Scientist: How does a binder grip a surface that mixes greasy side chains with charged ones? Our target is a Double-GTPase 1 domain-containing protein from Pseudomonadota.

Target sequence: MNRKSIILVGGPDSGKSNYVGRLWAALKAGKGQLKRAGMPQNIEYVESICENLLQGEFAGRTDTNTERQDFCVPLKLEQSNNPTELIVPDFTGELWRDAVKNSDIPREWLDTLESAEGALLFVRVLSPLNVQPLDWVATRGALSFIGEGNEEVELPTQVILCELLRLLQQRLSVRPGGEKPRVAVVVTAWDKLDAASQEAGPQAYLRRQFPLFAGALEDVQRVEARVYGVTIVGGDLQYDLEFQEKYQSMIMAESGSVTLERDGAWYQDADVTIPVAWAIGV

Starting 87-residue minibinder: RRFRFDDDDDDFEDALEDFFKLFAKYPPYIIKIFNEHGMFKILFELIIEFINDDDDDDDDARRRLIEFIKNAMIYFAYLRRRRRRRR

Colleague: The binder lays its fourth helix across a mostly helical site, with its other helices contributing alongside. All structures and outcomes here are computed predictions rather than measurements.

Scientist: After swapping binder Asp14 to Glu and Gly38 to Leu, how well does it bind?

Colleague: Probably about as well as before. In helix 1, Glu14 gains a salt bridge to target Arg140, while the loop's Leu38 meets target Asp219. Binder Asp18 stops packing against target Trp136, perhaps offsetting those gains. The start remains the baseline.

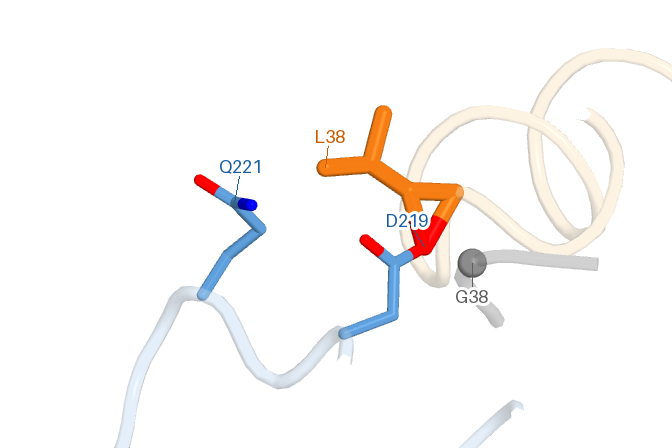
Gly38 to Leu near target Asp219 and Gln221, with the old side chain gray, the new orange and target residues blue. In every panel, a dashed line is a polar contact in that particular model; the text goes by what most predictions agree on, which may be fewer bonds.

Scientist: Would Ile74 to Lys, Tyr75 to Leu and Arg81 to Gln compromise the binder's hold?

Colleague: Yes, probably severely, so they are dropped. No reliable pose emerges. In the baseline's helix 4, Ile74 nestles against target Pro133, Ile146 and Val159, and Tyr75 hydrogen-bonds to target Glu163. Burying a charge and removing that hydroxyl could both hurt.

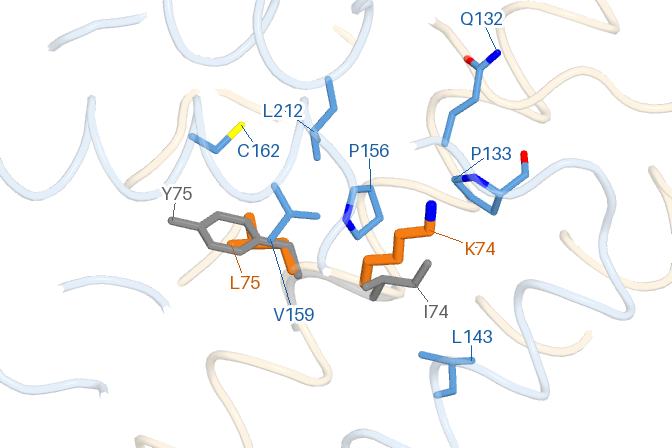
Ile74 to Lys and Tyr75 to Leu, overlaid on the baseline pose near target Pro133, Val159 and Cys162.

Scientist: With Asp9 to Pro, Ala15 to Met and Tyr78 to Trp, is the binder stronger or weaker?

Colleague: Predicted stronger, making this the baseline. Met15 keeps alanine's partner, target Trp136. On helix 4, Trp78 loses tyrosine's backbone hydrogen bond but still covers target Val100, Leu155 and Glu163. Position 9 has no lasting contact either way. Larger nonpolar surfaces may help, though no swap is isolated.

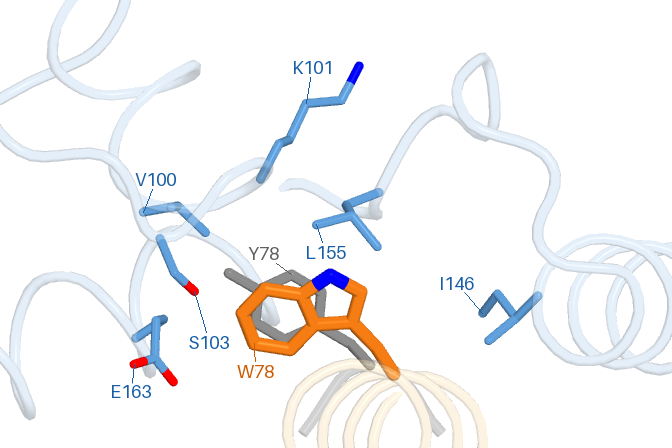
Tyr78 to Trp beside target Val100, Leu155 and Glu163.

Scientist: What would you expect from binder Asp14 to Asn, Lys70 to Ala and Tyr75 to Met?

Colleague: Probably much weaker binding, so the baseline stands. The variant cannot be placed reliably. Asp14 only grazes the target, but Lys70, on helix 4, hydrogen-bonds to the backbone of target Pro133 and Leu134, and Tyr75 to target Glu163. Losing those bonds may unseat the helix.

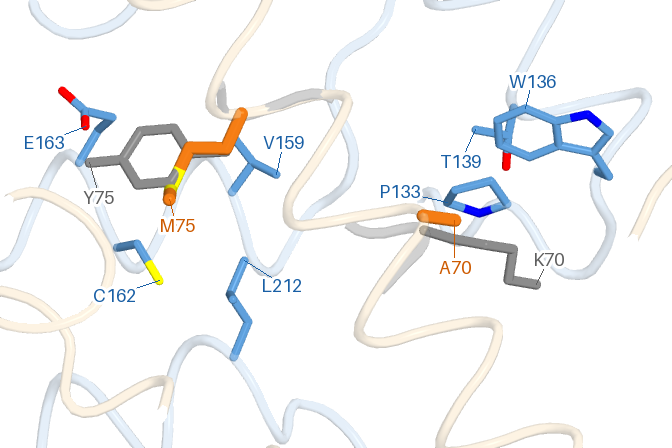
Lys70 to Ala and Tyr75 to Met near target Pro133, Trp136 and Glu163.

Scientist: How well does the design bind after Asp60 to Ser, Glu67 to Lys and Tyr75 to Gln?

Colleague: Probably far less well, with no dependable pose, and none is kept. These helix 4 swaps remove the acid paired with target Arg208, reverse a charge beside target Pro211, and take away the ring against target Val159 and Cys162. Any could contribute.

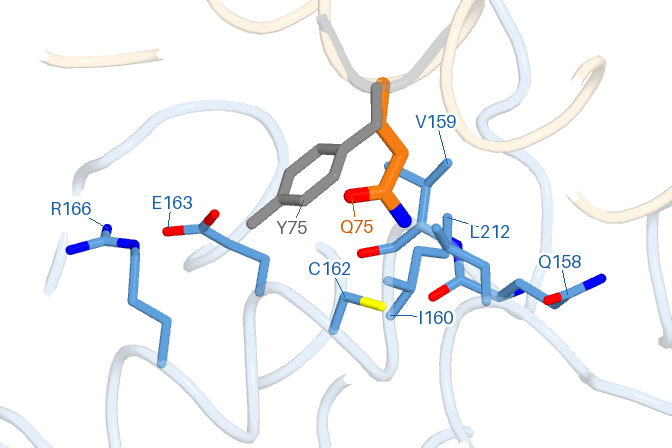
Tyr75 to Gln, overlaid on the baseline pose near target Val159, Cys162 and Glu163.

Scientist: Would Asp18 to Glu loosen the binder's grip?

Colleague: Unlikely; it would probably tighten, and this becomes the baseline. Glu18 stays against target Trp136 but gives up its hydrogen bond there and its salt bridge to target Arg140. Binder Asp14 now hydrogen-bonds to that tryptophan, so the benefit may be indirect.

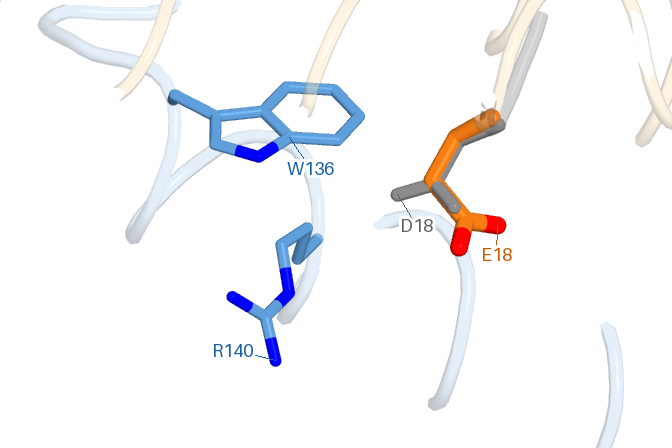
Asp18 to Glu beside target Trp136 and Arg140.

Scientist: Does returning Trp78 to Tyr make a stronger or weaker binder?

Colleague: Neither; it is predicted about on par, so Trp78 stays. Both rings cover the same residues, and tyrosine adds hydrogen bonds to target Ser103 and the Val100 backbone. Those may compensate for its smaller surface.

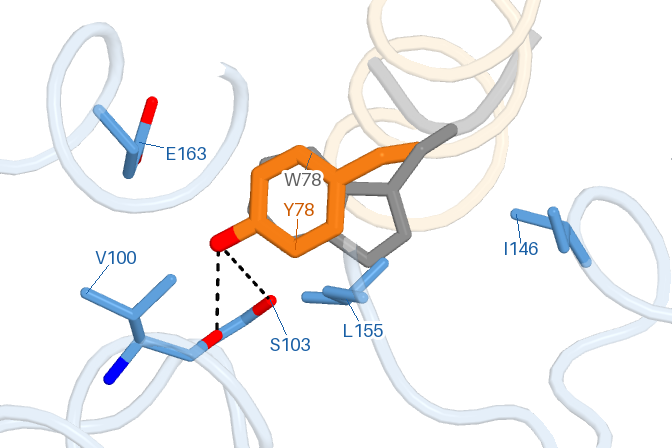
Trp78 to Tyr near target Val100, Ser103 and Leu155.

Scientist: What should binder Ile42 to Leu and Arg81 to Val do to binding?

Colleague: Probably nothing, and neither is retained. On helix 3, Leu42 extends isoleucine's contact with target Gly215 to Pro211 and Ala214. Val81 keeps target Ile146 but loses Gly149. Touching more residues need not improve a design.

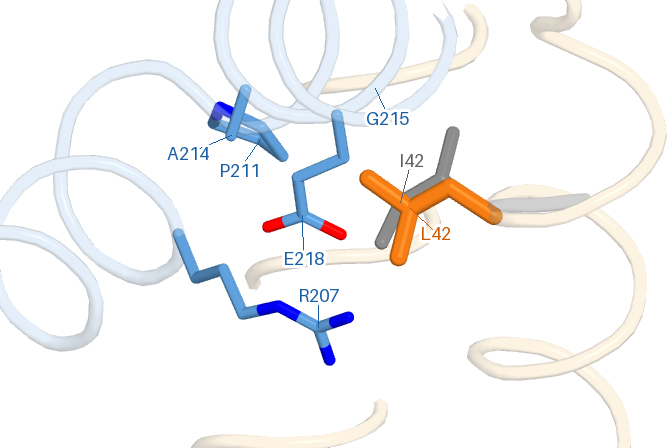
Ile42 to Leu beside target Pro211, Ala214 and Gly215.

Scientist: After binder Asp11 to Ala, how well does it bind?

Colleague: Probably less well, so Asp11 stays. This helix 1 aspartate leans on target Trp136, which alanine scarcely reaches. Less coverage of that ring may explain the decline.

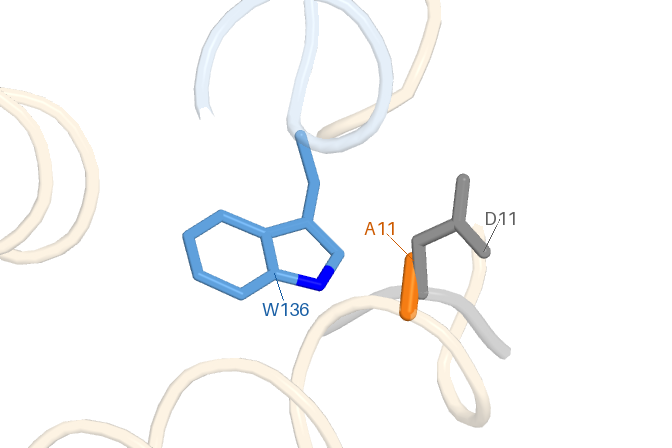
Asp11 to Ala beside target Trp136.

Scientist: Would Ile42 to Met and Glu67 to Asp compromise the binder's hold?

Colleague: Unlikely; a tighter hold is predicted, and both join the baseline. Flexible Met42 reaches beyond target Gly215 to Arg207 and Ala214. The shorter Asp67 stays against target Pro211 and gains a hydrogen bond to target Gln158. Either or both could be responsible.

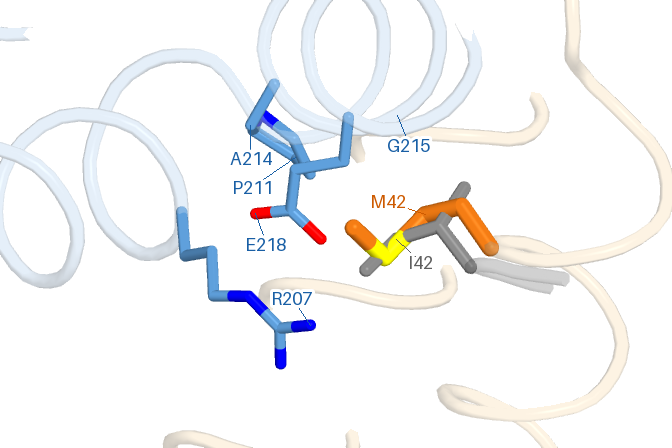
Ile42 to Met near target Arg207, Ala214 and Gly215.

Scientist: Is the Lys70 to Leu variant a stronger or weaker binder?

Colleague: Probably neither, and Lys70 stays. Leucine loses the hydrogen bond to target Leu134's backbone, but preserves contact with target Pro133, Trp136 and Thr139 and adds Asp135. Lysine's hydrocarbon stem may matter more than its charge.

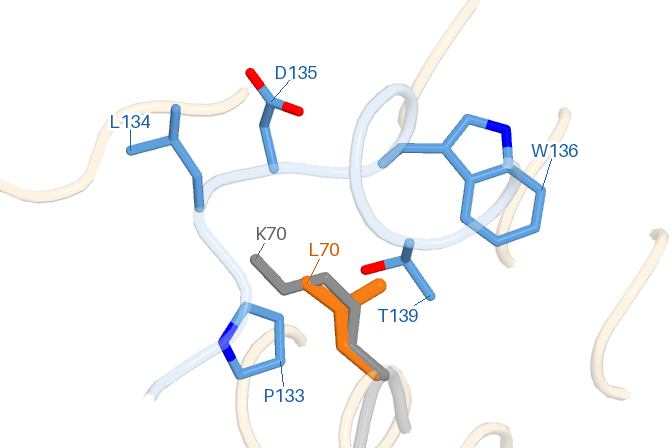
Lys70 to Leu among target Pro133, Leu134, Trp136 and Thr139.

Scientist: What would you expect binder Arg63 to Ile and Ile66 to Leu to do?

Colleague: Probably weaken binding, so both helix 4 swaps are dropped. Arg63 hydrogen-bonds to the backbone of target Arg208, whereas Ile63 makes no lasting contact. Neither residue at 66 engages the target steadily, making the lost bond a plausible, unproven cause.

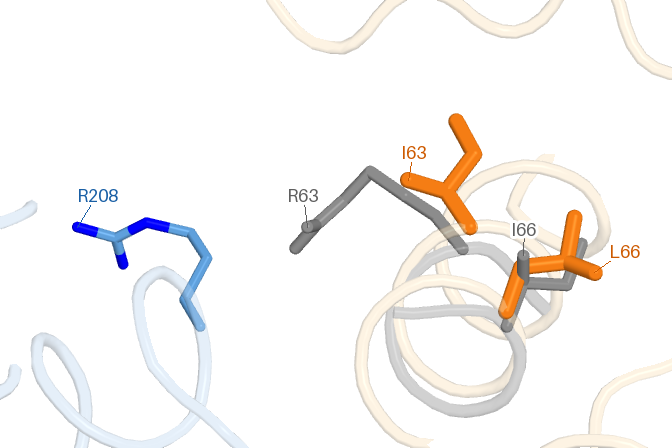
Arg63 to Ile and Ile66 to Leu, with target Arg208.

Scientist: How does the binder fare after Met39 to Leu, Ala77 to Lys and Arg82 to Lys?

Colleague: It probably binds far less well, so the baseline holds. Lys77 brings a charge against target Leu143 and Ile146, where alanine simply touches Ile146. Lys82 keeps the salt bridge to target Glu163 but loses the hydrogen bond to Ser103. Leu39 spreads from target Leu212 onto Gly215 and Ala216. I suspect the charge on a greasy patch, but this trial cannot separate them.

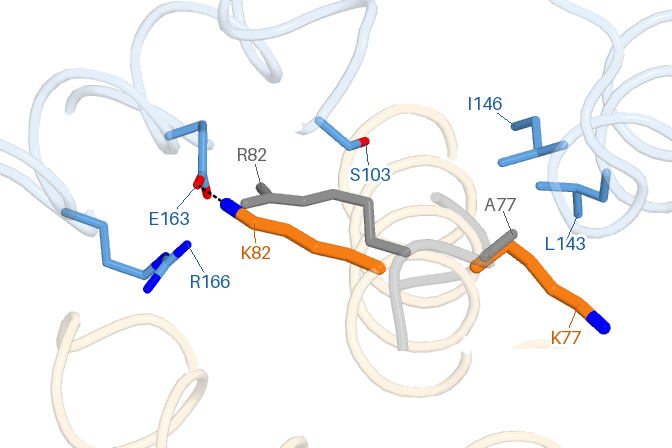
Arg82 to Lys and Ala77 to Lys near target Ser103, Leu143, Ile146 and Glu163.

Scientist: Would Arg4 to Glu weaken the binder's hold?

Colleague: Yes, probably, so Arg4 stays. Neither residue at this loop position steadily touches the target. Binder Lys70 loses its bond to target Leu134's backbone, but the contacts offer no direct explanation.

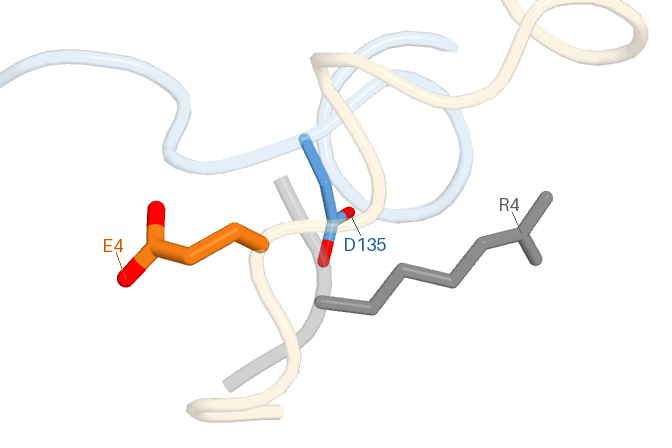
Arg4 to Glu, with target Asp135.

Scientist: Does Met42 to Trp give a stronger or weaker binder?

Colleague: Predicted much weaker, so Met42 stays. Trp42 retains target Arg207 and Gly215 and hydrogen-bonds to the Pro211 backbone, but loses Ala214. Its rigid bulk may shift the binder, since Lys70 also loses contact with target Pro133.

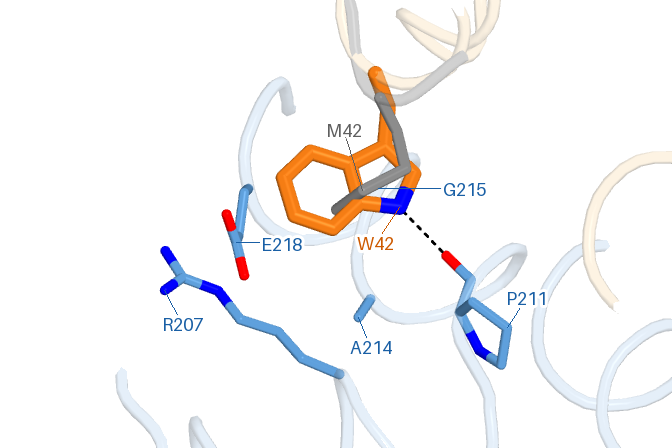
Met42 to Trp near target Arg207, Pro211 and Gly215.

Scientist: Which design comes out best?

Colleague: The one carrying Pro9, Met15, Glu18, Met42, Asp67 and Trp78. It is predicted to bind far better than the start, with a confidently modelled interface.

Final sequence: RRFRFDDDPDDFEDMLEEFFKLFAKYPPYIIKIFNEHGMFKMLFELIIEFINDDDDDDDDARRRLIDFIKNAMIYFAWLRRRRRRRR

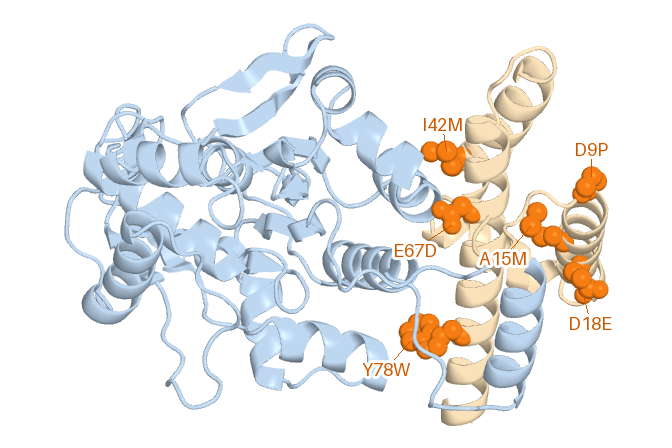
The final complex, with the target pale blue, the binder pale orange and changed side chains as orange spheres.

Scientist: So what does this target want from a binder?

Colleague: The predictions favor a fourth helix with nonpolar Ile74 against target Pro133, small Ala77 against target Ile146, and Tyr75 offering both a ring and a hydrogen bond to target Glu163. Every trial replacing one of these fares far worse, though always alongside other swaps. Binder position 78 accepts Trp or Tyr, and position 70 Lys or Leu.

Around that core, they favor surrounding target Trp136 with binder Asp11, Met15 and Glu18, placing a flexible nonpolar chain at binder position 42, and keeping hydrogen bonds from binder Arg63 and Asp67. They argue against tryptophan at 42, alanine at 11 and glutamate at 4, and, more tentatively, against lysine at the greasy contacts of positions 74 and 77.